Nanobody design against a CBS domain-containing protein

The target is a CBS domain-containing protein from the Terrabacteria group, possibly just one domain of it: MLTVADIMTPNVTTIASGATVAEAIDLMQQRQIRALLVEHRSQDMPFGMVTERDIVYTVVARGHNPEKVLVQDIMRQPCISLAPHLTIQEASQVLSDTSMQRAPVVQDGRLLGVISVTDIFMRGISEPALSH

The starting nanobody, numbered sequentially along its chain rather than by an antibody scheme, is: QVQLQESGGGLVEAGGSLRLSCLGSGLISNIYDVGWFRQAPGKEREFVASILWKSGIANYADSVKGRFTISRDNAKNTVYLQMSSLKPEDTAVYYCAGFLYDGREVWGQGTQVTVSS

Modelled complex:
């Protein structure tokens, strides 16, 4: 049975909450990635997340200057987290219940990767999950 | 402040059965998943079974499929692990863990299960 750990995207790119959206755009374009995980300021705080869609819809579409907007001003927080032992079905259920397209994968307080609906579609449904 | 407490461990003969309990207290509404893990002497802690708090969807390690059943009693805020057809290799300290939406984990103190041949 495939798990989150088997199909997640490891080596997650992160950004500080106090970075500008311009810095986030540069990083995402340079790394060719669609989302950044926003570091929590302490272990008591949840992660945040900012996506290319968030930036386009909240900054570009509204004509805001990306150099004047901070990641913390537009990020999604709290961003729910998933444990690596969950099956693809379990992870899909949690993403569905929370209306999230992706989540950081965390174990023992450590960030292990990110799992997305794209990861599940591309890598997680090749198994016969529909068989009895 | 979420707390988990295991109970039900003990000594049992091979082929026998035990039921472990994991009682939750405190602000348990933030838990999305409860898992059972075990650690034998000299080995790494390994996954045994888990159950999603809301839906009841369960998952099992291959080594226990067909022998162990995880379930939840909503009225008692308790998760159970029914262990059947026990083998000496099931001998371990069994831990209950809760996984919170914000990424925190809560672990119990563990309960010893010893399976004699």
């Amino acid at each position: 049975m495939l798990t989150v750990a088997d199909i997640m995207t490891p080596n997650v790119t992160t950004i500080a909450s106090g970075a500008t959206v311009a810095e986030a755009i540069d990083l995402m374009q340079q790394r060719q990635i669609r989302a950044l995980l926003v570091e929590h300021r302490s272990q008591d705080m949840p992660f945040g997340m900012v996506t290319e869609r968030d930036i386009v819809y909240t900054v570009v579409a509204r004509g805001h200057n990306p150099e004047k907007v901070l990641v913390q001003d537009i990020m999604r927080q709290p961003c729910i987290s998933l444990a690596p032992h969950l099956t693809i079905q379990e992870a899909s259920q949690v993403l569905s219940d929370t209306s999230m397209q992706r989540a950081p994968v965390v174990q023992d307080g450590r960030l292990l990767g990110v799992i997305s609906v794209t990861d599940i579609f591309m890598r997680g449904i090749s198994e016969p999950a529909l068989s009895h | 402040q979420v707390q988990l407490q295991e109970s039900g461990g003990g000594l049992v003969e091979a082929g026998g059965s035990l039921r472990l309990s994991c009682l939750g207290s405190g602000l348990i509404s933030n838990i999305y998943d409860v898992g059972w893990f075990r650690q034998a002497p000299g080995k790494e802690r390994e996954f045994v079974a888990s159950i999603l708090w809301k839906s009841g969807i369960a998952n099992y390690a291959d080594s226990v499929k067909g022998r162990f059943t995880i379930s939840r009693d909503n009225a008692k805020n308790t998760v159970y692990l029914q262990m059947s057809s026990l083998k000496p290799e099931d001998t371990a300290v069994y831990y209950c863990a809760g996984f919170l939406y914000d990424g925190r984990e809560v672990w119990g103190q563990g309960t010893q299960v010893t399976v004699s041949s």

All structures and binding outcomes here are computed predictions, not measurements.

Q: The first template is the starting nanobody, whose Asp102, in CDR3, rests against target Pro46. Is the D102H variant predicted to bind more tightly?

A: No, predicted binding is weaker, and the template stays. The variant has no reliable placement on the target, so the contacts of His102 are unknown. The ring or the lost negative charge may disturb CDR3, but that is a guess.

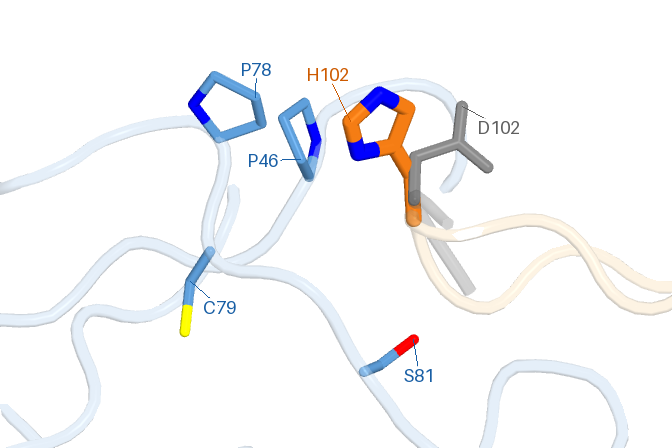
D102H near target Pro46, Pro78, Cys79 and Ser81, with the old side chain gray, the new one orange and target residues blue. Here and below, any dashes link polar atoms that lie close in one sampled model; the description keeps to bonds found in a majority of the models.

Q: Binder Ala58, in CDR2, only grazes target Glu90. What does A58P do to computed affinity?

A: It decreases, and the swap is dropped. No dependable complex emerges. Proline restricts the backbone and removes an amide hydrogen, which could misplace the neighboring binder residues Ile57 and Asn59, both of which lie against the target.

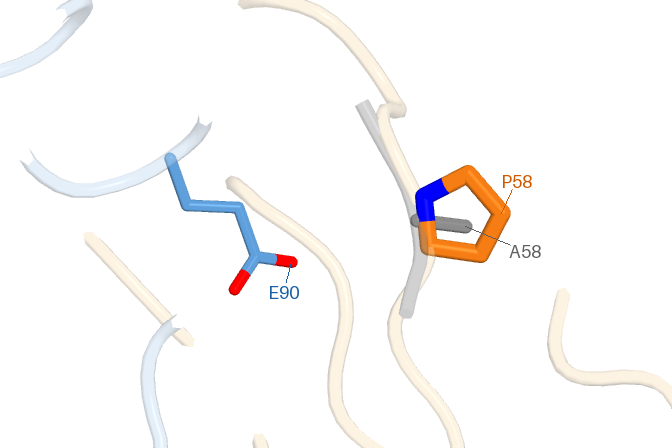
A58P beside target Glu90.

Q: Binder Leu52, in CDR2, lies against Glu90, Gln93 and Val94 on a target helix. Should I worry that L52F might wreck binding?

A: Binding is indeed predicted to worsen, so leucine stays. The variant's position on the target is uncertain. A broad, rigid ring may fit this stretch of helix less well than leucine's branched tip.

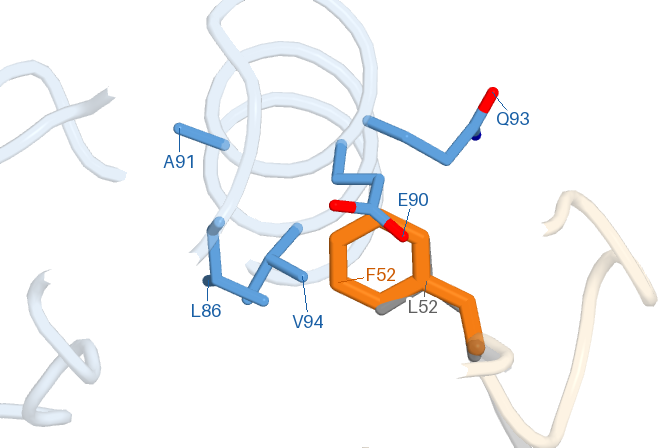
L52F laid onto the earlier design's pose, with target Leu86, Glu90, Ala91, Gln93 and Val94.

Q: Binder Asp33, in CDR1, hydrogen bonds to target His85, leans on Leu86 and sits near the negative charge of Glu90. Does D33T strengthen predicted binding?

A: Yes, and this variant becomes the template. Thr33 gives up the hydrogen bond and only brushes Leu86, while binder Tyr32 gains contact with Leu86 and binder Ser55 with target Gln93. Removing a carboxylate from beside Glu90 probably relieves repulsion, which seems to be worth more than the lost bond.

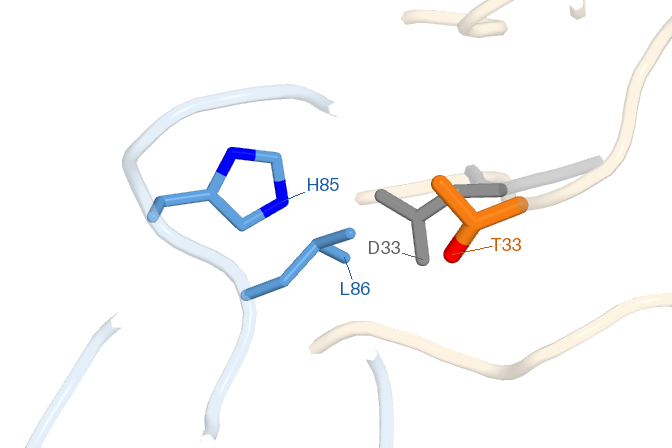
D33T with target His85 and Leu86.

Q: In the Thr33 template, binder Leu52 still meets target Glu90, Gln93 and Val94. Is the L52V variant expected to bind more tightly?

A: No, modelled binding is far weaker, and the swap is discarded. The variant has no trustworthy binding pose. Valine is shorter and branches next to the backbone, so it may not reach the helix. Together with the phenylalanine result, this suggests that being hydrophobic is not enough here.

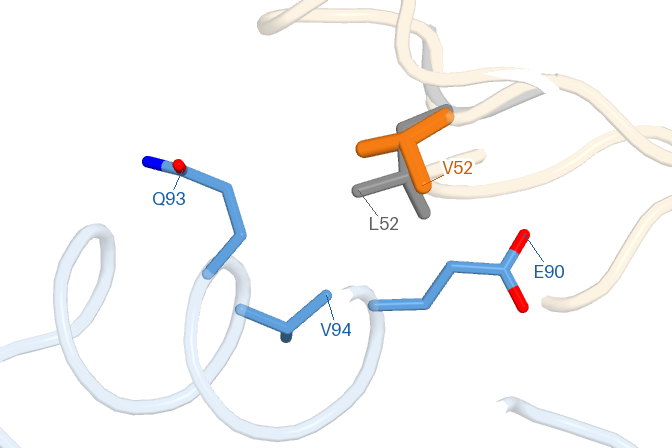
L52V laid onto the earlier design's pose, with target Glu90, Gln93 and Val94.

Q: Binder Phe99, in CDR3, sits against Ala83 and His85 in a target loop. How does F99W affect predicted affinity?

A: It increases greatly, and Trp99 joins Thr33 in the template. Tryptophan keeps both contacts, reaches target Gln107 and hydrogen bonds to the backbone of target Val106. Its larger ring system and NH donor probably let it span from the loop to this strand.

The surroundings adjust too. Binder Arg45 forms a salt bridge with target Asp108, binder Gly103 makes a backbone hydrogen bond to target Ser81, and binder Tyr32 trades target Leu86 for Ile80. Binder Ser55 and Ile57 lose their packing against target Gln93 and Gln89, respectively.

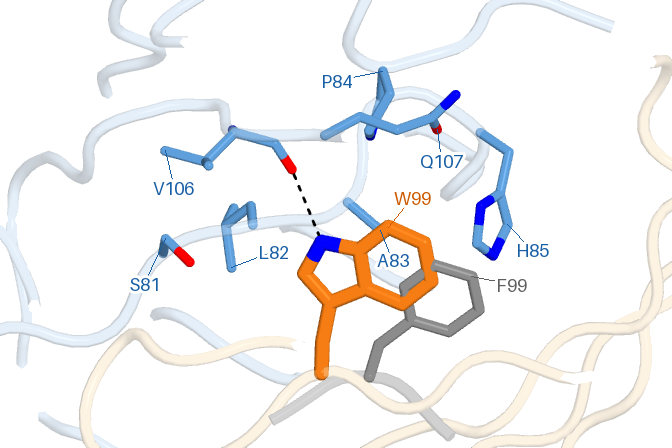
F99W among target Ala83, His85, Val106 and Gln107.

Q: Binder Tyr32, in CDR1, covers target Ile80, Leu82 and Val94 and hydrogen bonds to the backbone of Ser81 and Ala83. Is there reason to fear Y32V?

A: Yes, binding is predicted to worsen sharply, and the template is unchanged. Val32 retains only the Val94 contact, the nanobody shifts, and binder Trp99 comes away from target Gln107. Valine has neither the reach to cover this hydrophobic patch nor a hydroxyl for the backbone beside it, which likely costs the binder an anchor.

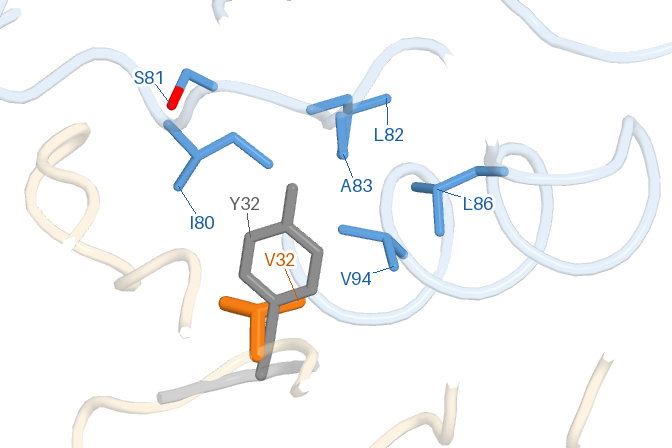
Y32V with target Ile80, Ser81, Leu82, Ala83 and Val94.

Q: In the Trp99 template, binder Leu52 contacts target Glu90 and Gln93. Does L52T strengthen computed binding?

A: No, it gets much weaker, so Leu52 remains. Thr52 touches Glu90 but loses Gln93. Threonine shares valine's short, branched shape, and its hydroxyl brings no rescue. Since the larger phenylalanine also lost, the site appears to favor leucine's particular length and shape.

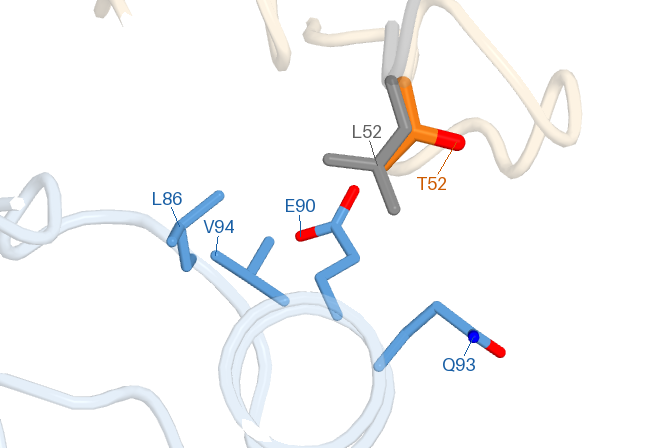
L52T facing target Leu86, Glu90, Gln93 and Val94.

Q: Binder Trp99 touches target Ala83, His85 and Gln107 and hydrogen bonds to the Val106 backbone. Is the W99Y variant modelled to bind more tightly than the template?

A: No, predicted binding is weaker, and tryptophan is kept. Tyr99 holds only Ala83 and His85, as phenylalanine did. Binder Arg45 loses its salt bridge, binder Asp102 leaves target Pro78, and binder Tyr32 moves from target Ile80 back to Leu86. Some earlier contacts return, including binder Ile57 with target Gln89, without making up the difference. Tyrosine can donate a hydrogen bond, but apparently not from where the tryptophan NH sits.

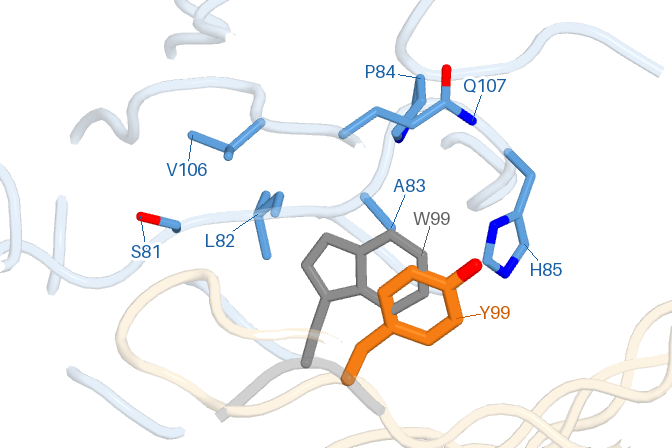
W99Y with target Ala83, His85, Val106 and Gln107.

Q: Binder Tyr101, in CDR3, lies on target Ile80 and Thr98 and shares a backbone-to-backbone hydrogen bond with Ile80. What is the effect of Y101R on expected affinity?

A: It falls steeply, and the swap is not kept. Arg101 makes only glancing contact with both residues, and the backbone bond is gone. A flexible, charged chain is probably a poor substitute for a flat ring on this largely nonpolar surface.

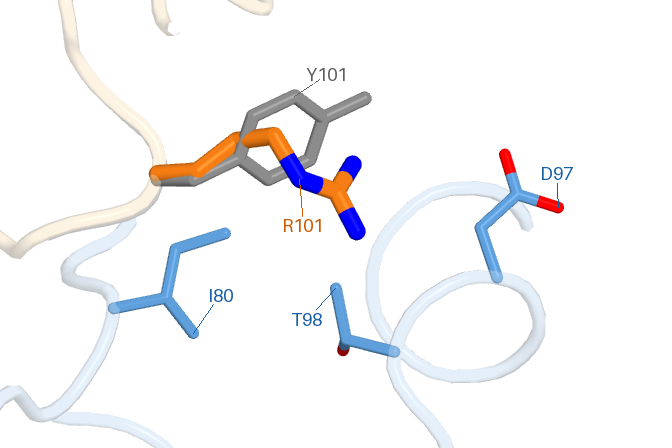
Y101R near target Ile80, Asp97 and Thr98.

Q: Binder Tyr32 rests on target Ile80, Leu82 and Val94 while bonding to the Ser81 and Ala83 backbone. Should I be concerned about Y32F?

A: Yes, binding is predicted to be far worse, and tyrosine stays. The variant cannot be placed with confidence, so its contacts are unknown. Because the swap removes only the hydroxyl, which valine also lacked, the likely lesson is that the hydrogen bonds to the target backbone are central to this position.

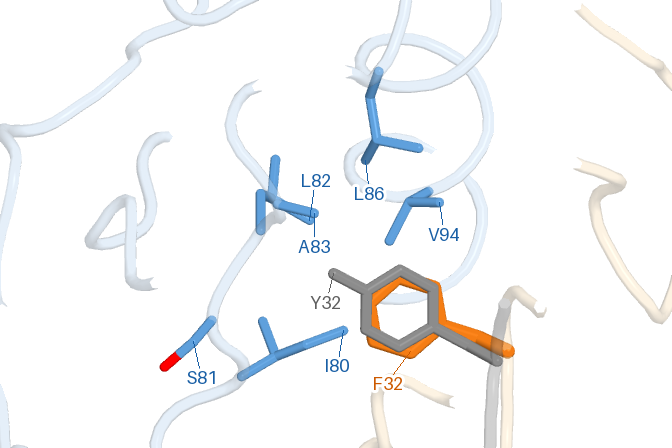
Y32F with target Ile80, Ser81, Leu82, Ala83 and Val94.

Q: Binder Ile57, in CDR2, now only skims target Gln89, Glu90 and Gln93. Does I57Y strengthen modelled binding?

A: No, it becomes much weaker, and the template stands. Tyr57 does settle against Gln89 and Glu90, but Phe37 in the binder's framework loses contact with target His85. Accommodating the ring may tip the nanobody slightly, so that a local gain costs packing elsewhere.

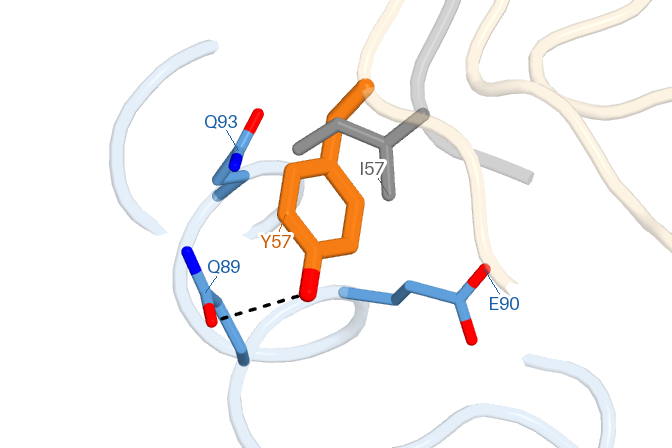
I57Y beside target Gln89, Glu90 and Gln93.

Q: Binder Thr33 makes just a light contact with target Leu86. Is the T33G variant predicted to bind more tightly?

A: No, computed binding is far weaker, so Thr33 is retained. Gly33 has no lasting target contact and the pose shifts, with binder Trp99 losing target His85, Gln107 and its bond to Val106. Glycine is as uncharged as threonine, so avoiding aspartate's charge is not sufficient. Threonine may also steady CDR1 or support nearby side chains.

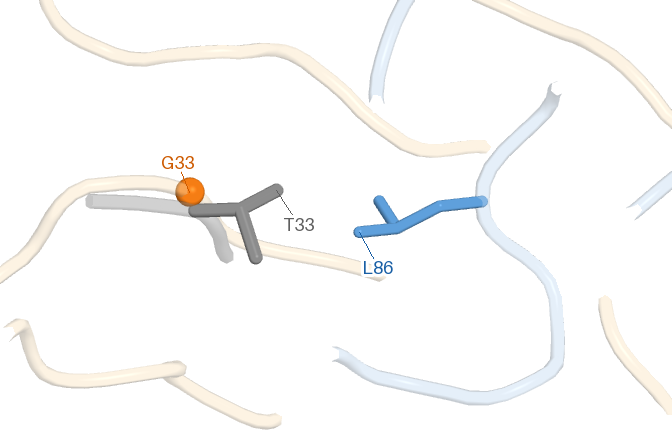
T33G next to target Leu86.

Q: Binder Ser50, in CDR2, is in faint contact with target His85 and Glu90. How does S50G change predicted affinity?

A: It increases, and the template now carries Thr33, Gly50 and Trp99. Gly50 is likewise only faintly in touch with those residues, but binder Ile57 now packs against Glu90. Removing the side chain may let CDR2 settle closer to the helix, though the contacts explain little of the gain.

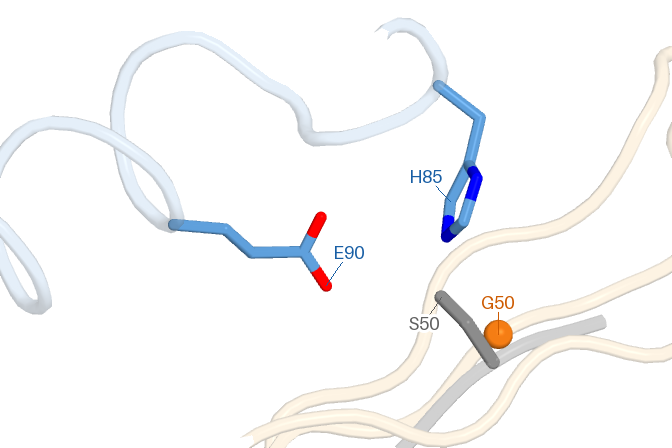
S50G with target His85 and Glu90.

Q: In this template, binder Ile57 leans on target Glu90. Should I worry about I57V?

A: No, it is predicted to leave binding about the same, and the template keeps isoleucine. Val57 makes the same contact with Glu90. Isoleucine's extra carbon seems dispensable, so this position tolerates a small trim even though tyrosine's bulk was costly.

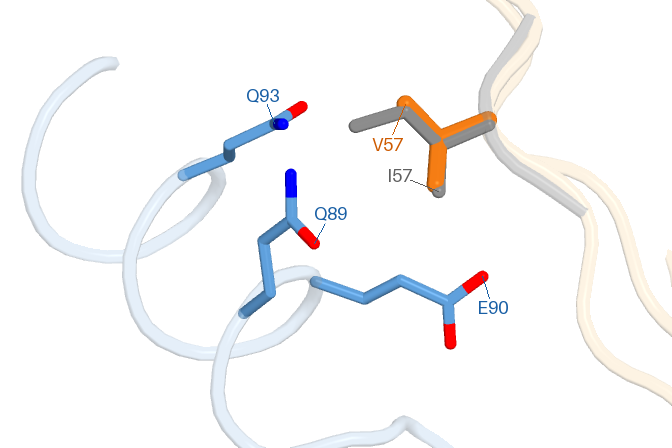
I57V beside target Gln89, Glu90 and Gln93.

Q: Binder Tyr101 still lies across target Ile80 and Thr98. Does Y101G strengthen predicted binding?

A: No, it gets weaker, and the swap is set aside. Gly101 scarcely meets Ile80 and loses Thr98, while binder Phe37 comes off target His85. As with arginine, losing the ring's packing is the probable cause.

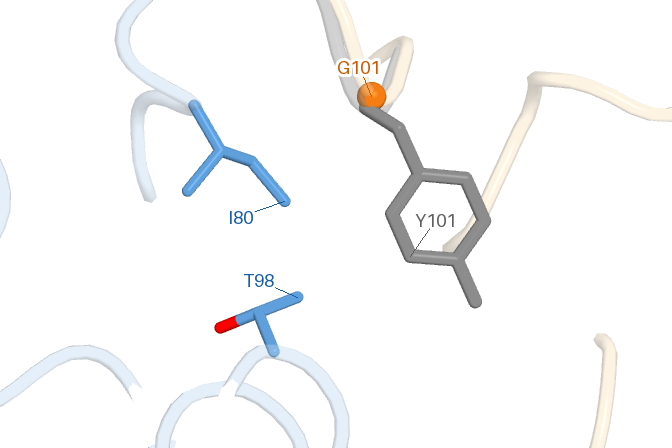
Y101G with target Ile80 and Thr98.

The best design overall combines D33T, S50G and F99W, has a confidently modelled interface, and is predicted to bind far better than the starting nanobody: QVQLQESGGGLVEAGGSLRLSCLGSGLISNIYTVGWFRQAPGKEREFVAGILWKSGIANYADSVKGRFTISRDNAKNTVYLQMSSLKPEDTAVYYCAGWLYDGREVWGQGTQVTVSS

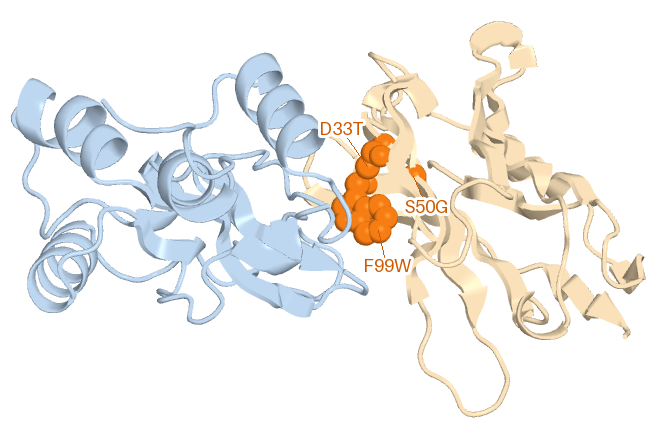
The whole final complex, with the target pale blue, the binder pale orange and the side chains that differ from the start as orange spheres.

Q: What does this target want from a binder?

A: The predictions favor aromatic side chains along the target loop from Ile80 to His85, each with its own job. Binder position 32 prefers tyrosine, which covers Ile80, Leu82 and Val94 and bonds to the target backbone. Position 99 prefers tryptophan, which links Ala83 and His85 to Val106 and Gln107. Position 101 prefers tyrosine's ring on Ile80 and Thr98. In the binder's framework, Phe37 and Phe47 rest on target His85 and Arg45 pairs with target Asp108, although no trial varied them.

Around target Glu90, the predictions favor compact, uncharged binder residues: threonine at 33, glycine at 50, leucine at 52, and isoleucine or valine at 57. They argue against aspartate or glycine at 33, a shorter or bulkier residue at 52, a large ring at 57, proline at 58 and histidine at 102. They also disfavor a smaller ring at 99, giving up the ring at 101, and losing the hydroxyl at 32.